# A helical minibinder against an aromatic patch on a DUF192 protein

Exposed aromatic rings and prolines give a binder nonpolar surface to cover, but here they lie among charged side chains and polar backbone groups. The chemical problem is to cover the rings without leaving those polar neighbours cut off from water and unpaired.

The target is a DUF192 domain-containing protein from Rhodobacterales, possibly one domain of it: MGRFTEIRALIAFASVFFAAPAFAQAGEAVQCREDLAILRQGGTRVEFHIEIADDAGERAQGLMGRTSMASGAGMLFIYPAPREVFFWMHDTPLPLDMLFIDAAGRVVNVAANARPNDDTPIPSGAPVRFVLEINAGLAAKLGLGPGAELAHPSIDPALAAFPCK

The starting design is a 67-residue minibinder: NKKEEKNMENLGEIKFDAKQIIKAQEEIIEIIEHPSKDYKKELEQEVIKIQGYSQFIEQYLEDIKAN

The two are predicted to dock like this:
């Protein structure tokens, strides 16, 4: 009689343990392009025409020296594996928002309105595979924050929260 | 040549970042010697700076090694 009670308690605890994070339910797949970052959040979709920074030299250069950027443009920084990264506005007179994005394409942090030419390092705050830089203020205006989802060909299809076709 | 000029520029960037690390270390000592009620947050901010500037040095060095 008492031994079955212990088994029932373990099953109940195991049920709570199996309340794993919700599966990344891939929504409707989209047509992706290398030069296009597609983001969704809260029923909204937006697209940015992006340049890619995909090696140490390109990432170090970033948008340095740029004085303007079209409102629909951005730069997608790609790291070979997830890690906490640091960004800065060194030699960058263009005001920017920084979206820090994990391996599944989820925005995990936003550094909004990064101050031009500020050399203070900005931590991603979590491991990321991607950083998207866009004009300052657009993240707030477009409702893009933590939980937004990126579709891009560089995201592993097995991980993608927002899959490409 | 352009590769050597780029490497010299990257060394200048590494030097700048190294100086920022020295400043952050000096600030850590100052916080410990004259702590405010916010000293834990202040120390954390200086550690974050050291980590960031160290990663920037790593990236410039990686670029130098690729040339």
């Amino acid at each position: 009689m008492g031994r079955f009670t212990e088994i029932r308690a373990l099953i109940a605890f195991a049920s709570v343990f199996f309340a794993a994070p919700a599966f990344a339910q891939a929504g409707e797949a989209v047509q992706c392009r290398e030069d296009l970052a597609i983001l969704r959040q809260g029923g909204t979709r937006v697209e940015f025409h992006i340049e890619i920074a995909d090696d140490a030299g390109e990432r170090a250069q970033g948008l340095m020296g740029r004085t303007s950027m079209a409102s629909g443009a951005g730069m997608l920084f790609i790291y070979p594996a997830p890690r906490e990264v640091f960004f800065w506005m060194h030699d960058t007179p263009l005001p920017l928002d920084m979206l820090f994005i994990d391996a599944a394409g989820r925005v995990v942090n936003v550094a909004a309105n990064a101050r031009p030419n500020d050399d203070t390092p900005i931590p991603s705050g979590a491991p990321v595979r991607f950083v998207l830089e866009i004009n300052a203020g657009l993240a707030a205006k477009l409702g893009l924050g933590p939980g937004a989802e990126l579709a891009h060909p560089s995201i592993d299809p097995a991980l993608a929260a927002f899959p490409c076709k | 040549n352009k590769k050597e000029e780029k490497n010299m520029e990257n060394l200048g960037e590494i030097k700048f970042d190294a100086k920022q690390i020295i400043k952050a270390q000096e600030e850590i000592i100052e916080i410990i010697e004259h702590p405010s009620k916010d000293y834990k947050k202040e120390l954390e901010q200086e550690v974050i700076k050291i980590q960031g500037y160290s990663q920037f040095i790593e990236q410039y060095l990686e670029d130098i090694k690729a040339n």

All structures and binding outcomes here are computed predictions, and none comes from an assay. Each mutant is made from the baseline, meaning the best design so far, and compared with it. Substituted residues always belong to the binder.

## The second helix

The first mutant has isoleucine in place of Gln51, histidine in place of Gly52, methionine in place of Phe56 and glutamate in place of Asp63. Originally, Gln51 rests on target Phe86, Gly52 grazes target Phe86 and Pro121, and Asp63 meets target Gly57. Phe56 sits among the target's Phe86, Phe87, Trp88 and Pro121. With these substitutions, predicted binding comes out far weaker than for the baseline. No reliable bound arrangement emerges, and no single change can be blamed.

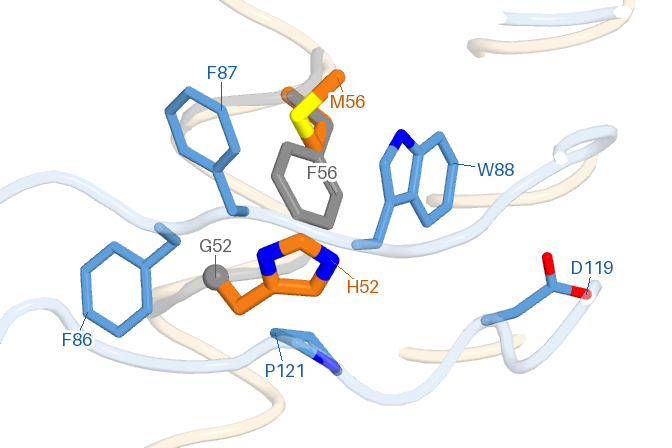
Methionine in place of Phe56 and histidine in place of Gly52, overlaid on the earlier pose, with old side chains gray, new ones orange and target residues, including Phe86, Trp88 and Pro121, blue. Each close-up shows one of several predicted models, with close polar atoms joined by dashes; only those that persist from model to model count as bonds in the text.

Next comes aspartate in place of Glu62, which only brushes target Ala56 and Arg59. In summary, the prediction is a setback. The mutant cannot be placed with confidence, which such faint original contacts do not explain.

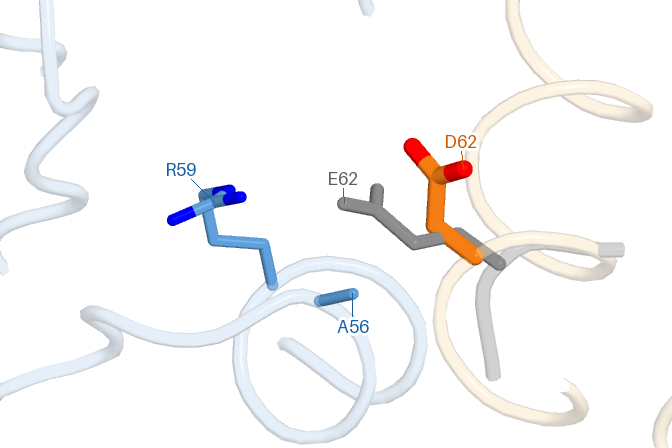
Aspartate in place of Glu62, near target Ala56 and Arg59.

Ile48 lies against target Pro123. When it comes to threonine in place of Ile48, predicted binding gets much better, and this mutant becomes the baseline. Threonine keeps the proline contact, while binder Gln59 gains a hydrogen bond to target Arg59. A smaller, partly polar side chain may suit this edge of the patch, though its link to the distant bond is unclear.

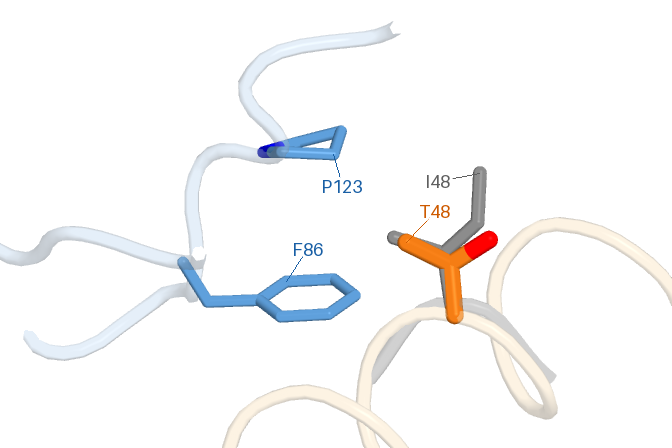
Threonine in place of Ile48, with target Phe86 and Pro123.

## Around the target's Asp119 and His90

On the first helix, lysine in place of Gln20 alters a residue with no lasting target contact. Modelled binding comes out stronger than for the baseline, and the lysine is kept. It just reaches target Asp119, so attraction between opposite charges is a plausible reason.

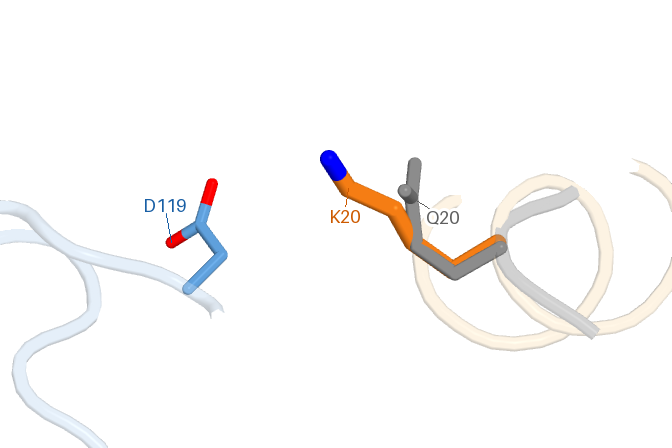
Lysine in place of Gln20, near target Asp119.

Lys49, on the second helix, leans on target Pro121. For tryptophan in place of Lys49, the computed verdict is a setback. The ring touches both Thr120 and Pro121 of the target, so added contact is no guarantee of gain. Its rigid bulk may suit this loop less well than a flexible, charged chain.

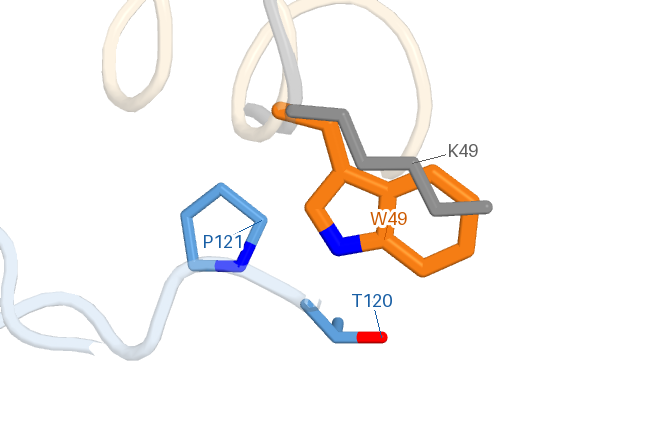
Tryptophan in place of Lys49, with target Thr120 and Pro121.

Another mutant combines serine in place of Asn1, methionine in place of Glu13, threonine in place of Asp17 and glutamate in place of Gln51. Asn1 has no regular partner, Glu13 hydrogen-bonds to target His90 near the like-charged Asp91, Asp17 meets target Trp88, and Gln51 meets target Phe86. Here predicted binding gets better, and all four substitutions enter the baseline.

Met13 now lies on target Trp88 and His90, Thr17 skims that tryptophan, Glu51 stays on target Phe86, and Ser1 remains unengaged. Binder Lys20 also forms a salt bridge with target Asp119. Removing two acids from a helix facing target aspartates may ease repulsion, but the credit belongs to the group.

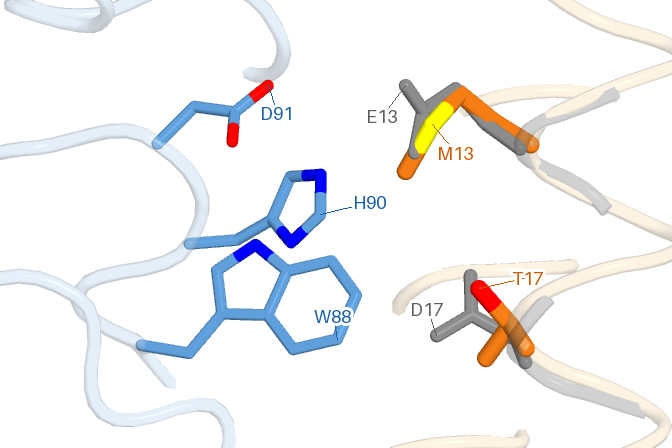
Methionine in place of Glu13 and threonine in place of Asp17, with target Trp88, His90 and Asp91.

## The aromatic centre

Alanine in place of Phe56 removes the ring that contacts target Phe86, Phe87, Trp88 and Pro121. Predicted binding comes out weaker than for the baseline. Alanine holds none of these contacts, and binder Phe16 also loses target Trp88, suggesting that the ring supports neighbouring packing too.

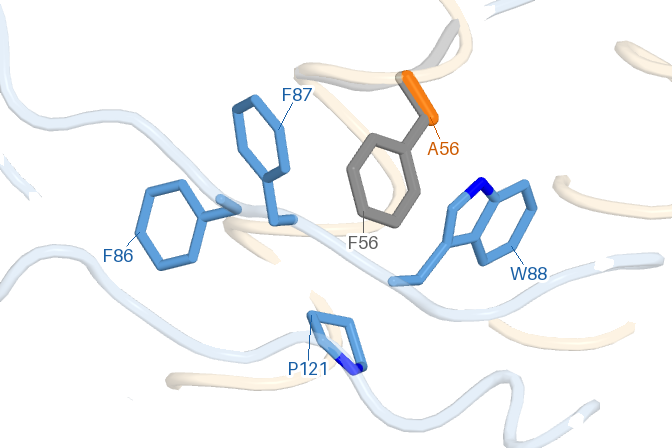
Alanine in place of Phe56, with target Phe86, Phe87, Trp88 and Pro121.

Asparagine in place of Phe56 puts an amide among the same rings. The prediction amounts to a large setback. Asparagine touches only target Trp88. It probably fares worse than alanine because, besides forfeiting the ring, it brings a group that needs hydrogen bonds into largely nonpolar surroundings.

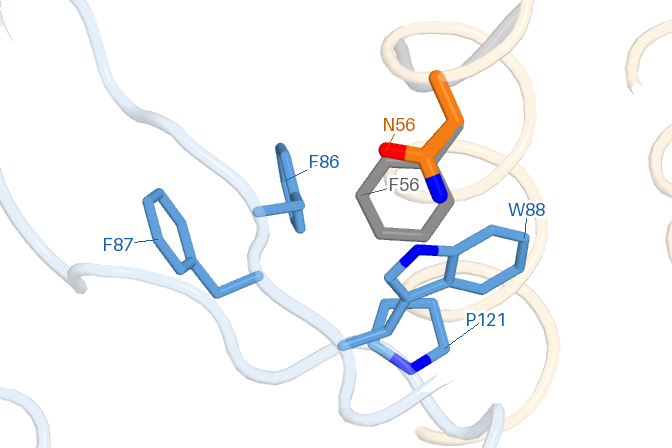
Asparagine in place of Phe56, with target Phe86, Phe87, Trp88 and Pro121.

## The rim of the patch

In the current baseline, Glu62 rests against target Ala56. As for glutamine in place of Glu62, predicted binding stays where it was, and glutamate is retained. Glutamine lightly touches target Ala56 and Arg59, and the charge here appears dispensable.

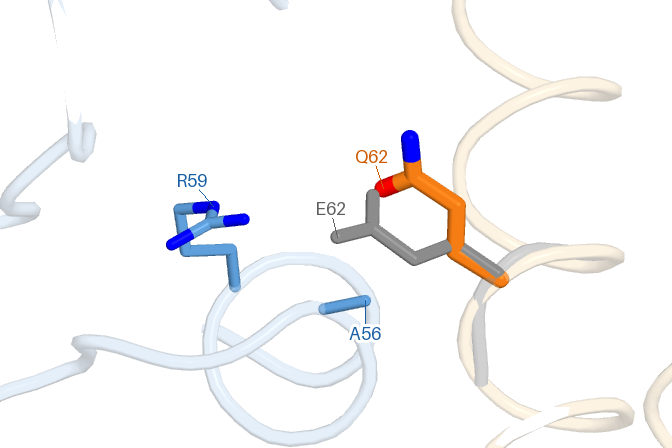
Glutamine in place of Glu62, near target Ala56 and Arg59.

Glutamine in place of Glu51 restores the starting residue against target Phe86. Computed binding comes out about equal to the baseline, which keeps Glu51. Both side chains contact the ring, so the earlier four-part gain probably arose at the other positions.

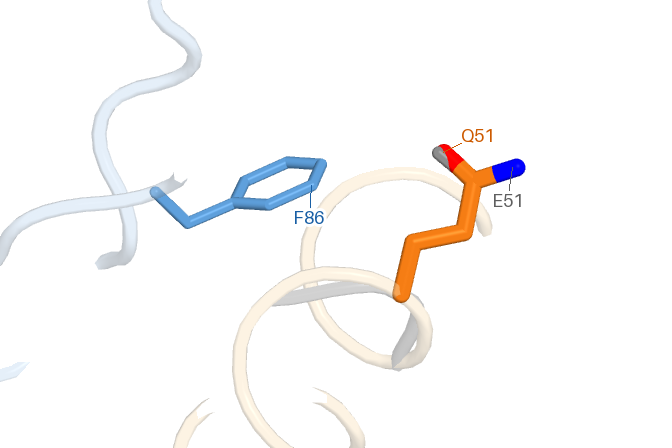
Glutamine in place of Glu51, beside target Phe86.

Thr17 makes glancing contact with target Trp88. Valine in place of Thr17 is, in summary, a neutral change in the prediction, and is not adopted. Valine sits more fully on the tryptophan, but binder Phe16 loses target Asp119, and the effects may cancel.

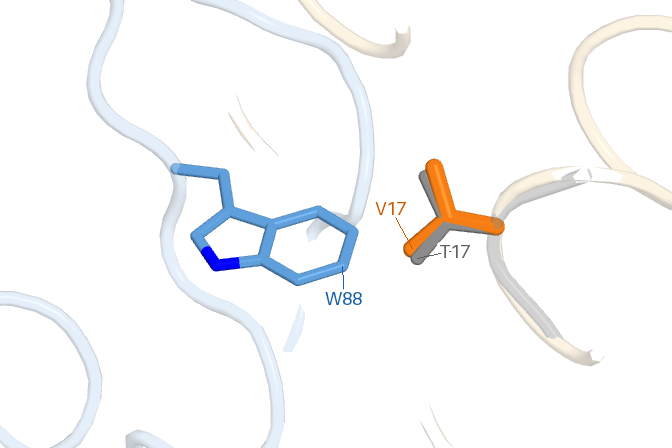
Valine in place of Thr17, beside target Trp88.

Binder Gln59 lies along the target helix at Ala56, Arg59 and Ala60, hydrogen-bonding to the arginine. When it comes to leucine in place of Gln59, modelled binding holds level, and glutamine stays. Leucine contacts just the two alanines, where nonpolar packing may compensate for the missing bond.

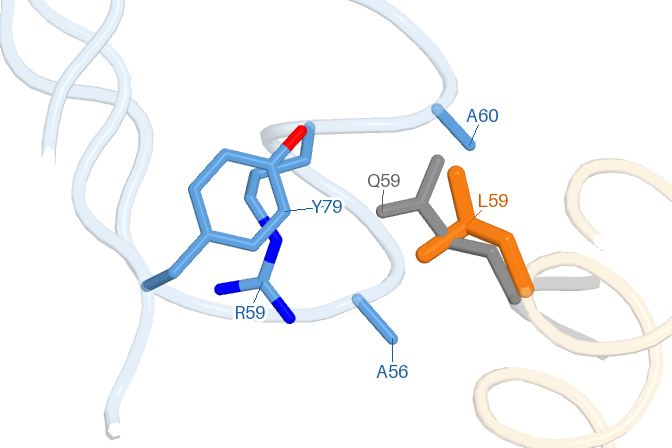
Leucine in place of Gln59, with target Ala56, Arg59, Ala60 and Tyr79.

Aspartate in place of Glu62 now returns, in a baseline where the glutamate rests on target Ala56. Predicted binding comes out about equal, and the baseline stands. The shorter acid only grazes the alanine. Since this substitution is unfavourable in the starting design, its effect seems to depend on the rest of the interface.

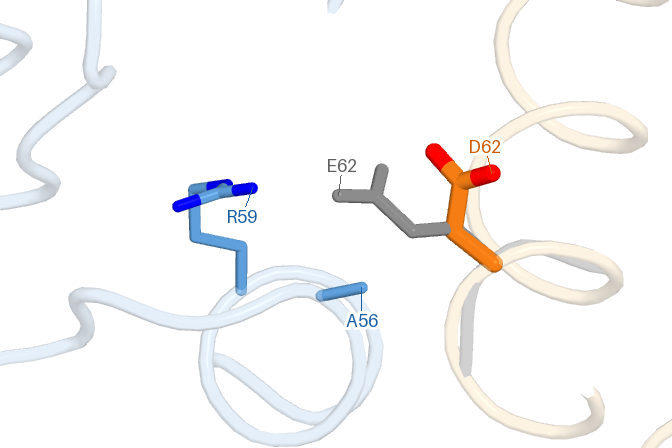
Aspartate in place of Glu62, with target Ala56 and Arg59.

Met13 covers target Trp88 and His90. For glutamine in place of Met13, the computed verdict is a neutral change, so methionine remains. Glutamine hydrogen-bonds to the histidine, as the original glutamate does. Either packing or an uncharged hydrogen bond apparently serves here.

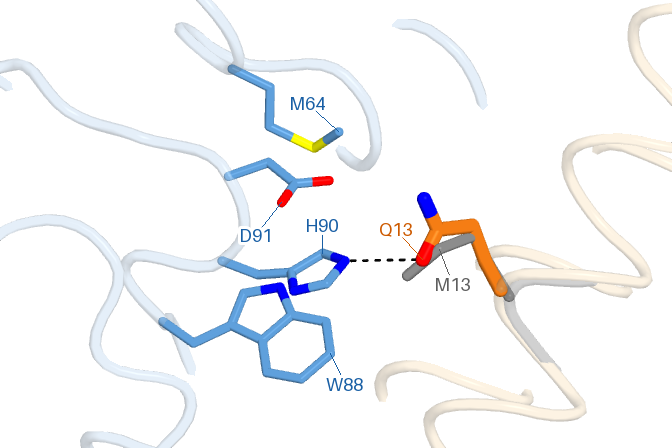
Glutamine in place of Met13, with target Met64, Trp88, His90 and Asp91.

## Along the second helix, from target Pro121 to Gly57

Gly52 sits just within reach of target Phe86 and Pro121. With leucine in place of Gly52, predicted binding gets much worse. The mutant has no dependable bound position. Glycine probably lets the helix approach closely, leaving no room for a bulky side chain, which would also fit the earlier mutant containing His52.

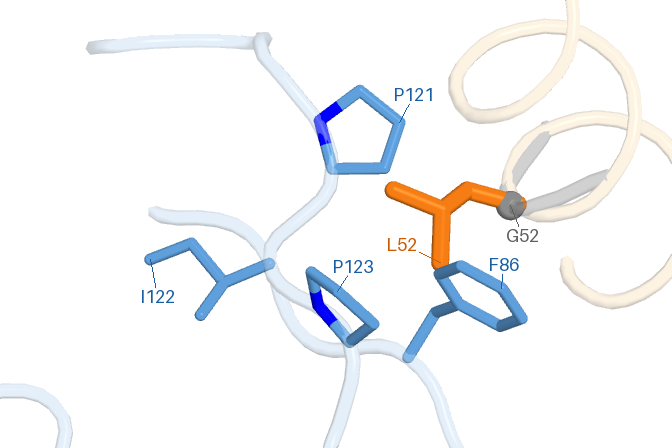
Leucine in place of Gly52, overlaid on the earlier pose, with target Phe86, Pro121, Ile122 and Pro123.

The next mutant has alanine in place of Lys6, serine in place of Lys49, aspartate in place of Glu51 and tyrosine in place of Glu58. Lys6, on the first helix, brushes target Gln61, Lys49 and Glu51 rest on target Pro121 and Phe86 respectively, and Glu58 forms a salt bridge with target Arg83. Modelled binding comes out far weaker than for the baseline.

Ser49 and Asp51 keep their partners, but Ala6 and Tyr58 have none that persist. Binder Gln55 loses its packing against target Arg83, and binder Gln59 loses target Ala56 and its hydrogen bond to target Arg59. The missing salt bridge is a reasonable suspect, although no mutant isolates it.

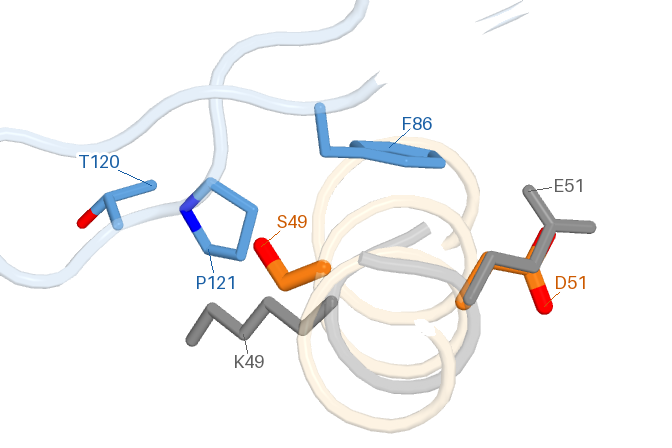
Serine in place of Lys49 and aspartate in place of Glu51, with target Phe86, Thr120 and Pro121.

Tyr53 lies on target Trp88 and Pro121 and hydrogen-bonds to the backbone of target Asp119. Phenylalanine in place of Tyr53 amounts to a neutral change in predicted binding, and tyrosine is kept. Both ring contacts survive without the bond, suggesting that the hydroxyl adds little.

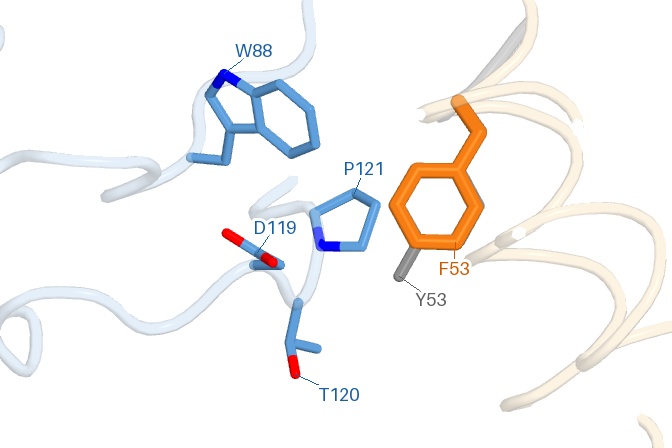
Phenylalanine in place of Tyr53, with target Trp88, Asp119, Thr120 and Pro121.

Asp63 sits against target Ala56 and Gly57. As for tryptophan in place of Asp63, predicted binding gets worse. Tryptophan touches only the glycine, and binder Gln59 loses target Ala56 and Arg59, hydrogen bond included. The large ring may disturb how the two helices meet.

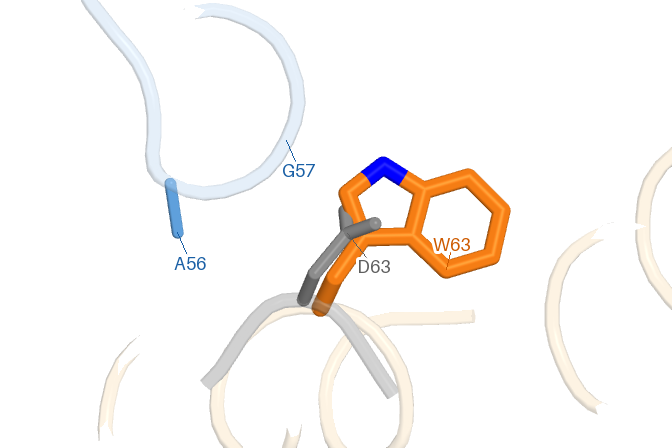
Tryptophan in place of Asp63, with target Ala56 and Gly57.

## The whole interface

The best design overall carries Ser1, Met13, Thr17, Lys20, Thr48 and Glu51. Its interface is modelled with confidence, and its predicted binding is far stronger than that of the starting design.

Its sequence is: SKKEEKNMENLGMIKFTAKKIIKAQEEIIEIIEHPSKDYKKELEQEVTKIEGYSQFIEQYLEDIKAN

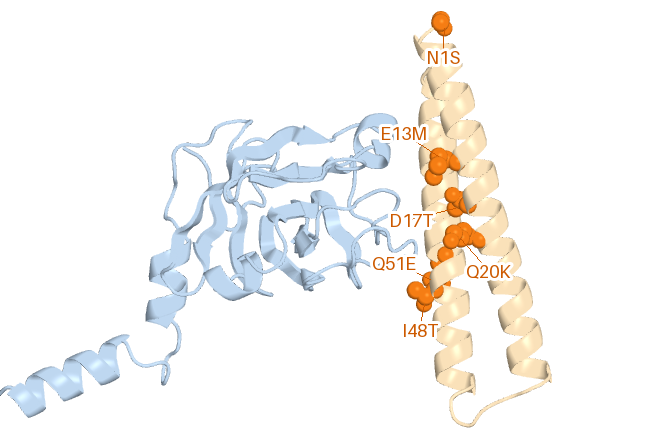
The whole final complex, with the target pale blue, the binder pale orange and side chains that differ from the start as orange spheres.

The predictions favor a binder with an aromatic centre: phenylalanine at 56 and tyrosine or phenylalanine at 53, covering target Trp88 and Pro121, with glycine beside them at 52. At the edges they favor threonine over isoleucine at 48, and lysine at 20 facing target Asp119. Uncharged residues at 13 and 17 also look suitable, though their advantage over the original acids is seen only in combination.

The modelled interface also rests on binder Phe16 against target Trp88, binder Gln55 bonding to the backbone of target Glu84 and Phe86, and binder Glu58 pairing with target Arg83, although none is tested alone. In the best design, position 51 tolerates glutamine, 59 leucine, and 62 glutamine or aspartate. The predictions argue against small or polar residues at 56, bulk at 52, and tryptophan at 49 or 63.